User: The target is a putative Fis-like DNA-binding protein from Sutterellaceae.

Target sequence: MVSDTIKKQEVMAENPLMMKPATIEQDESLEAAVLRNLQSYFKTLNGMRPQHELYPMVIQAVEKPLLEFVMKRTGHNKCAAAQLLGINRNTLHKKLQFYKLI

Starting nanobody, numbered sequentially along the chain: QVQLVESGGGLVQAGGSLRLSCAASGFTFSIDYMHWYRQAPGKEREWVAAISVSGDSTHYADSVKGRFTISRDNAKNTVYLQMNSLKPEDTAVYYCNVLEDVGYGWFYDYWGQGTQVTVSA

All structures and binding changes here are computed predictions, not laboratory measurements.

The first variant combines F29L, H35Y and Y108P. The binder's Phe29 has no steady target contact, His35 hydrogen-bonds to the backbone of target Lys72 and touches Gly75, and the binder's Tyr108 hydrogen-bonds to the backbone of target Met19. After these mutations, how well does it bind?

Advisor: Probably less well than before. No reliable binding pose emerges. Tyrosine may be too large at position 35, or proline may distort CDR3, but their effects cannot be separated. The starting design remains the template.

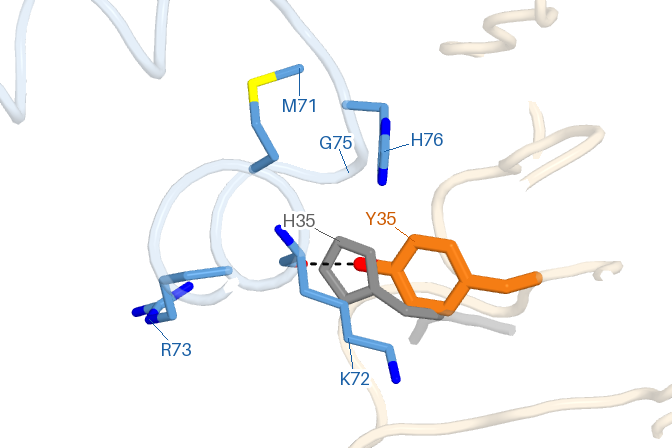
H35Y near target Lys72 and Gly75, with the old side chain gray, the new one orange and target residues blue. These views use one predicted model apiece and draw its polar contacts as dashes; the text counts only contacts that most of the models share.

User: In CDR3, Tyr108 bonds to target Met19, Asp109 forms a salt bridge with target Lys72, and Tyr110 has no steady partner. Is Y108R with D109T and Y110F likely to harm binding?

Advisor: Yes, it is predicted to be very harmful, and the binder cannot be placed with confidence. Threonine lacks the negative charge that pairs with the lysine, which may be part of the cause.

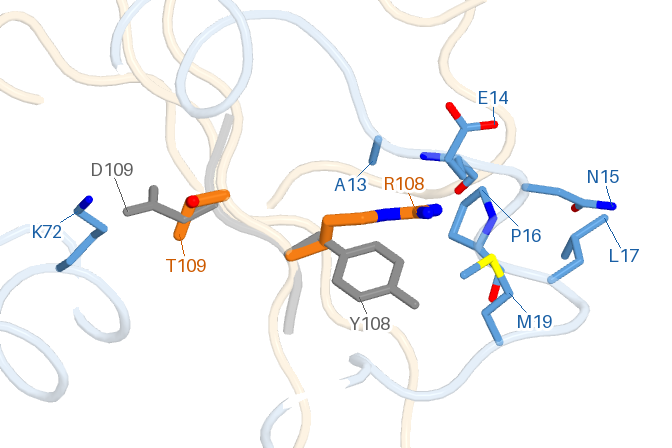
D109T and Y108R overlaid on the template's pose, near target Met19 and Lys72.

User: Tyr33 in CDR1 rests against target Arg73, Thr74 and Gly75. If Y33G were made, along with Y108K and Y110F in CDR3, would binding suffer?

Advisor: Yes, predicted binding suffers badly, with no dependable pose. Glycine removes the ring covering that stretch of the target, a plausible cost, though the other mutations may contribute.

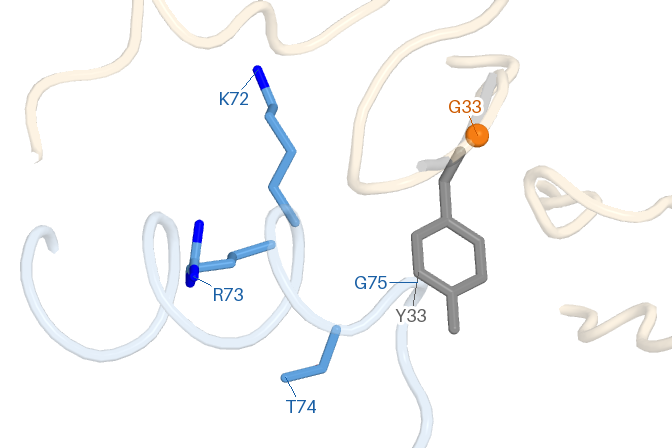
Y33G overlaid on the template's pose, beside target Arg73, Thr74 and Gly75.

User: Leu99 in CDR3 nestles among target Phe69, Lys72 and Arg73. Should I prioritize L99Y when choosing which binders to make?

Advisor: No, deprioritize it; predicted binding falls. The new contacts are uncertain, but this single mutation suggests that leucine fits against the target helix better than a longer, rigid ring with a polar tip.

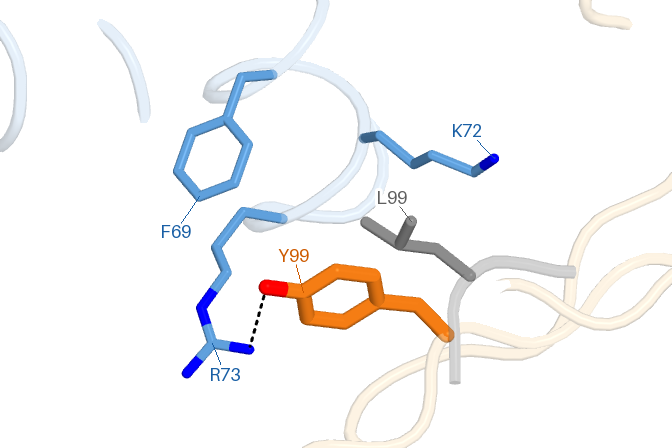
L99Y beside target Phe69, Lys72 and Arg73.

User: The binder's Phe107 lies against target Phe69 and Arg73, while its neighbours Tyr108 and Asp109 hold target Met19 and Lys72. Summarise the binding consequence of the F107W, Y108W and D109N variant.

Advisor: Greatly reduced binding is predicted, without a settled pose. The tryptophans add bulk and asparagine removes the charge facing the lysine; either change could be responsible.

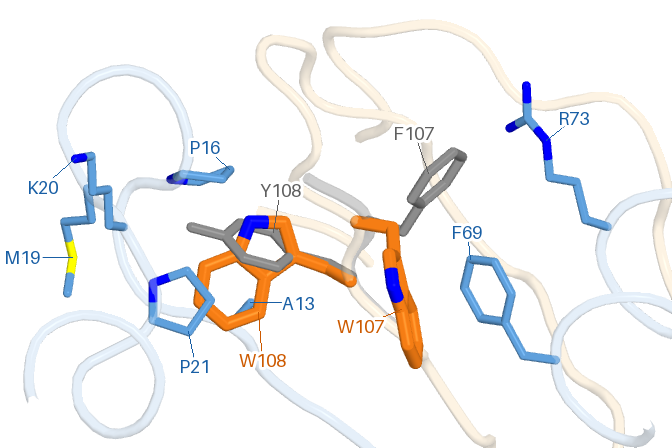
F107W and Y108W overlaid on the template's pose, near target Met19, Phe69 and Arg73.

User: Given Tyr108's hydrogen bond to the backbone of target Met19, would Y108F alone tighten or loosen the grip?

Advisor: Neither, according to the prediction. The pose shifts and Phe108 makes no lasting target contact, so that hydrogen bond appears dispensable. The template keeps tyrosine.

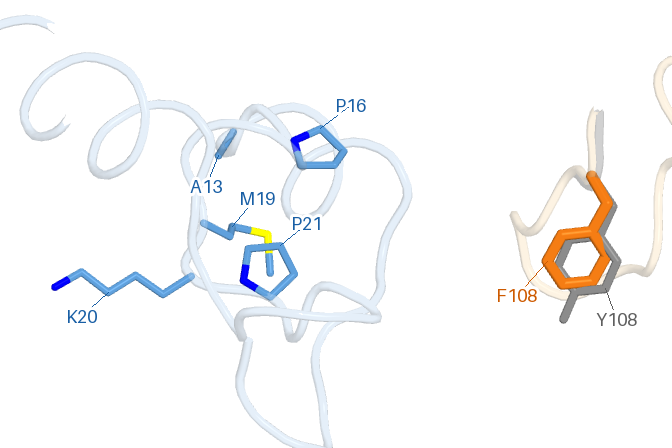
Y108F near target Pro16, Met19 and Lys20.

User: His59 in CDR2 touches target His76 and Asn77, and Phe107 meets target Phe69 and Arg73. After H59L and F107Y, how well does this binder bind?

Advisor: Far less well, by prediction, and its placement is uncertain. Leucine cannot hydrogen-bond to the polar target loop through its side chain, and tyrosine may bring a hydroxyl into a snug contact. Neither explanation is tested alone.

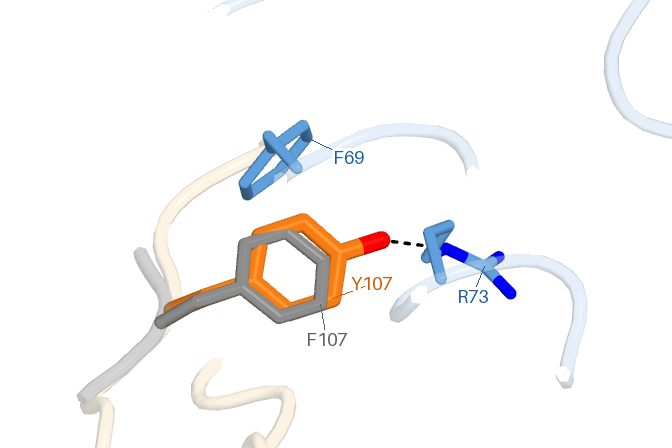
F107Y beside target Phe69 and Arg73.

User: Leu99 and Phe107 share target Phe69 and Arg73, while Tyr110 lacks a regular partner. Is combining L99W, F107W and Y110Q likely to be harmful?

Advisor: Yes, a large loss is predicted. There is no trustworthy pose to inspect, but enlarging both side chains on the same patch of helix could overcrowd it.

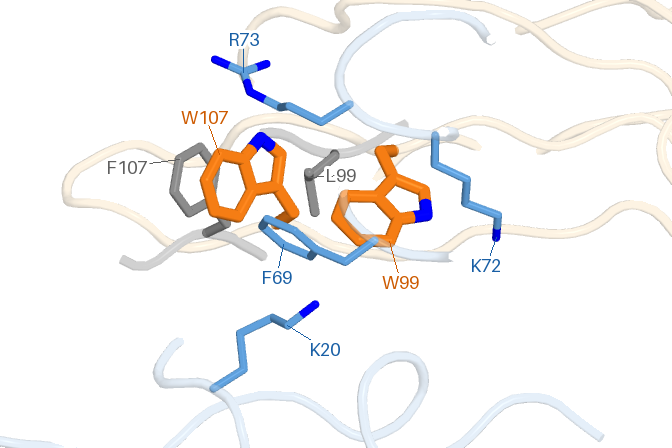
F107W and L99W near target Phe69, Lys72 and Arg73.

User: Tyr33 covers target Arg73 through Gly75, and Trp106 in CDR3 touches target Ile24. If Y33A and W106Y were made, would binding suffer?

Advisor: Yes, it is expected to suffer, and no clear pose forms. Like the earlier glycine, alanine strips the ring from position 33, which suggests that the ring matters, although neither mutation occurs alone.

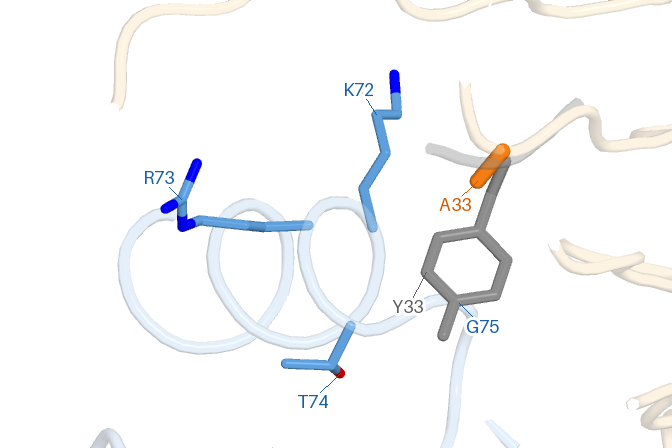
Y33A overlaid on the template's pose, beside target Arg73, Thr74 and Gly75.

User: Phe29 has no steady target partner, while His35 and Leu99 both meet target Lys72. Should I prioritize F29W with H35E and L99Y?

Advisor: No; predicted binding falls sharply, leaving the pose unresolved. L99Y is already unfavorable alone, and replacing histidine may also cost its backbone hydrogen bond. Adding an acid near the lysine does not rescue this combination.

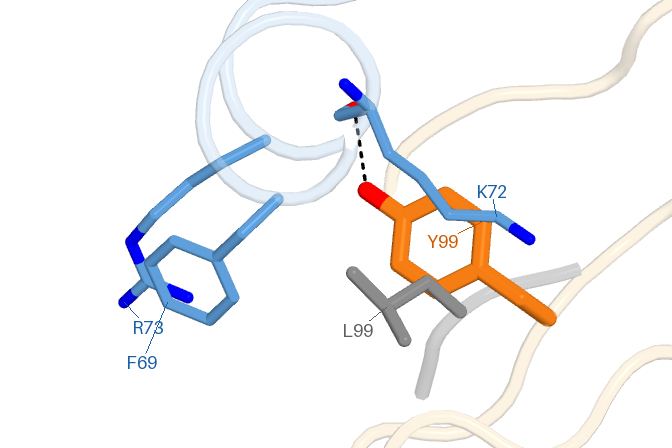
L99Y with target Phe69, Lys72 and Arg73.

User: Ser30 in CDR1 makes no consistent contact, and His59 leans on target His76 and Asn77. Summarise the binding consequence of S30R with H59N.

Advisor: Enhanced binding is predicted, and this variant becomes the template. In a shifted pose, Asn59 hydrogen-bonds to the backbone of target Gly75 and still touches His76. The binder's Arg30 finds no steady partner, so the small amide's fit to the loop is the likelier explanation, though it is not isolated.

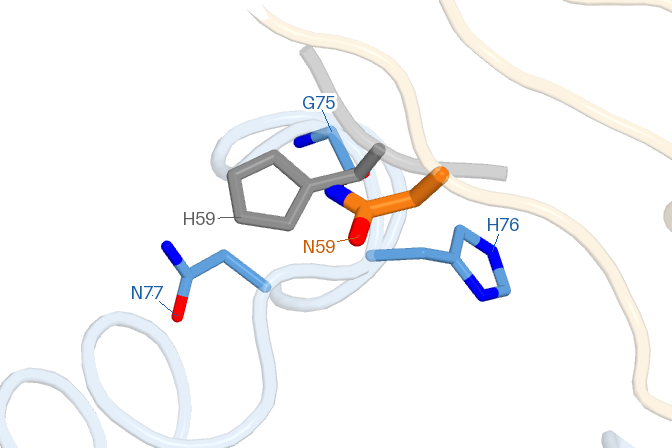
H59N beside target Gly75, His76 and Asn77.

User: In this template, Asp109 keeps its salt bridge to target Lys72, and Tyr110 touches target Lys7. Would D109S with Y110R tighten or loosen the grip?

Advisor: Loosen it, the prediction says. Ser109 keeps only a hydrogen bond to the lysine, and Arg110 has no stable contact. As the pose moves, Trp106 meets target Ile24, but Asn59 leaves target His76. Every variant lacking Asp109 fares worse, suggesting that its charge matters, though other mutations always accompany its loss.

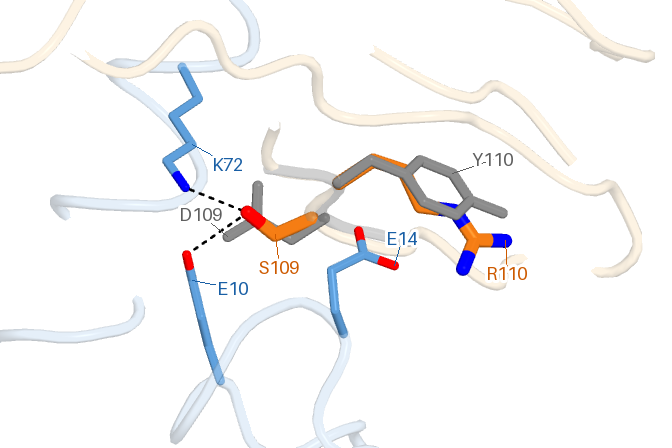
D109S and Y110R near target Glu10, Glu14 and Lys72, with the old binder overlaid on the new pose.

User: Ala50 in CDR2 sits against target Gly75, and Tyr104 in CDR3 has no steady contact. After A50R and Y104F, how well does this binder bind?

Advisor: Probably far less well; the prediction yields no reliable arrangement. A long, charged arginine may not fit where a methyl group meets the target backbone, although Y104F could contribute.

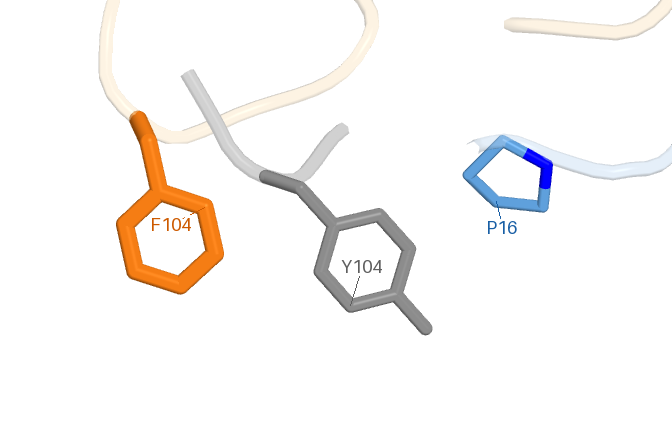
Y104F overlaid on the template's pose, near target Pro16.

User: Tyr33 still lies along target Arg73, Thr74 and Gly75. Is Y33F likely to be harmful?

Advisor: No, it is predicted to be neutral. Phe33 keeps those contacts, suggesting that the ring matters more than the hydroxyl. The pose shifts, bringing the binder's Arg30 near target Arg73, another positive charge. The template is unchanged.

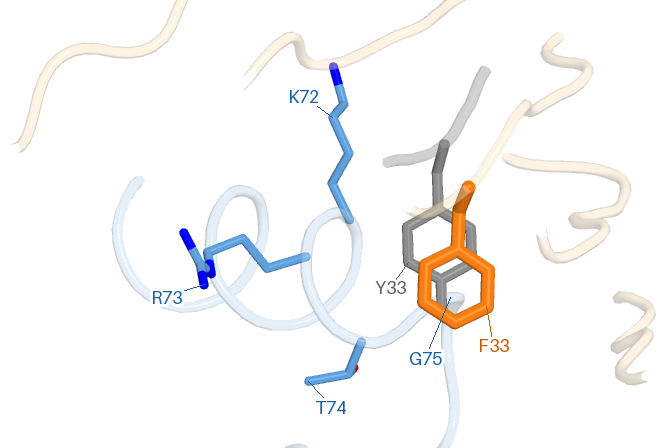
Y33F beside target Arg73, Thr74 and Gly75.

User: Suppose that same Y33F comes with F29G and, in CDR2, S57E. Neither Phe29 nor Ser57 consistently touches the target. Would binding suffer?

Advisor: No, predicted binding actually improves, and all three mutations enter the template. In the adjusted pose, Glu57 hydrogen-bonds to target Asn77, Phe33 touches target Thr74 and Gly75 but no longer Arg73, and Gly29 has no steady partner. Glutamate's longer reach is a plausible cause, but glycine could also help by reshaping CDR1.

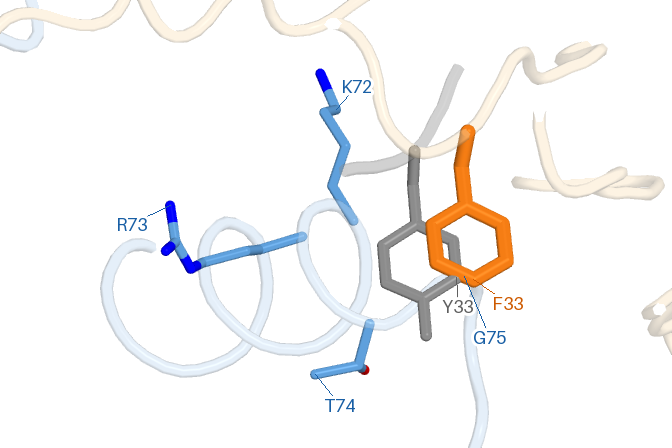
Y33F with target Lys72 through Gly75.

User: Trp106 now has no persistent target contact. Should I prioritize W106Y?

Advisor: There is no particular reason to; predicted binding is about unchanged. The pose shifts and Tyr106 only grazes target Ile24 and Glu25, so this position seems peripheral. Tryptophan stays.

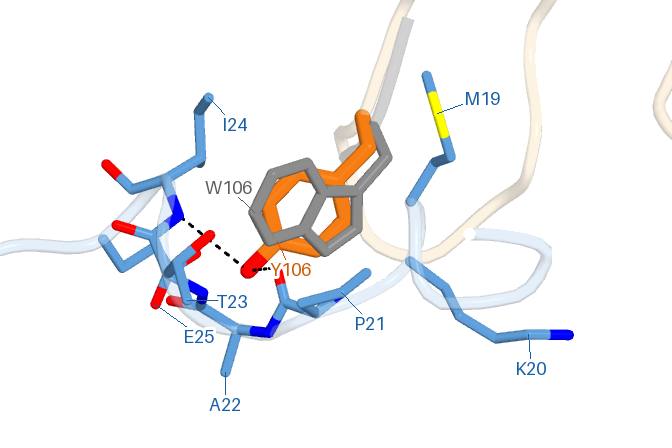
W106Y near target Ile24 and Glu25, with the old binder overlaid on the new pose.

User: Ala50 still rests on target Gly75. Summarise the binding consequence of A50N.

Advisor: Greatly reduced binding is predicted. Asn50 touches target Gly75 and even hydrogen-bonds to its backbone, but the pose moves and Glu57 loses its bond to target Asn77. Together with the A50R variant, this suggests that there is little room here, and that a new hydrogen bond cannot repay the disturbance.

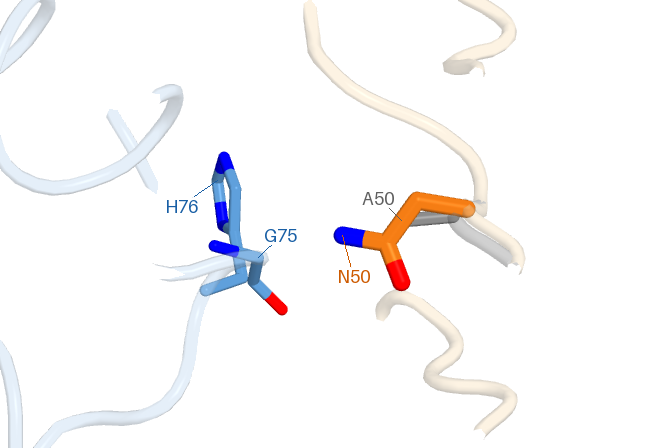
A50N beside target Gly75 and His76, with the old binder overlaid on the new pose.

User: Asn97, at the base of CDR3, presses against target Lys72 and hydrogen-bonds to it. Would N97S tighten or loosen the grip?

Advisor: It is predicted to tighten it, so N97S joins the template. The pose shifts, and Ser97 keeps the hydrogen bond while giving up the packing. The contacts alone do not explain the gain; perhaps the smaller side chain lets the lysine settle among its other partners.

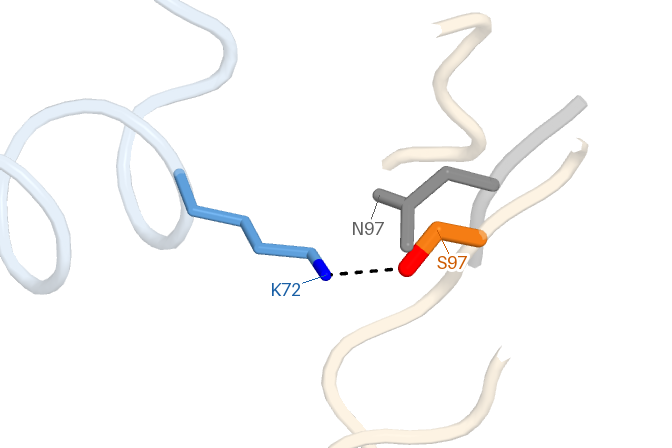
N97S beside target Lys72.

User: Which design is best overall?

Advisor: The one carrying F29G, S30R, Y33F, S57E, H59N and N97S. It is predicted to bind far better than the starting design, with moderate confidence in its interface.

Final sequence: QVQLVESGGGLVQAGGSLRLSCAASGFTGRIDFMHWYRQAPGKEREWVAAISVSGDETNYADSVKGRFTISRDNAKNTVYLQMNSLKPEDTAVYYCSVLEDVGYGWFYDYWGQGTQVTVSA

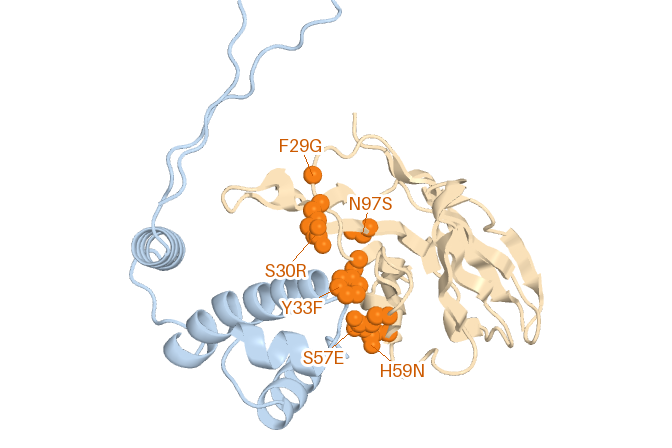
The final complex, with the target pale blue, the binder pale orange and side chains that differ from the start as orange spheres.

User: What does this target want from a binder?

Advisor: The predictions favor gripping the target's helix end around Lys72 and the loop from Gly75 to Asn77. That lysine is surrounded by the binder's acidic Asp109, small polar Ser97, aromatic Tyr37 and backbone-bonding His35. Nearby, hydrophobic Leu99 and Phe107 cover target Phe69 and Arg73, while framework Glu44 pairs with target Lys64.

Along the loop, they favor an aromatic ring at binder position 33, a small alanine at 50, and Trp47 against target His76. Polar side chains complete the fit, with Asn59 bonding to target Gly75 and Glu57 to target Asn77.

They argue most directly against enlarging Ala50 or putting a bulky ring at 99. Variants that remove the ring at 33, replace His35 or Phe107, or neutralize Asp109 also fare poorly, though that evidence comes from combined mutations.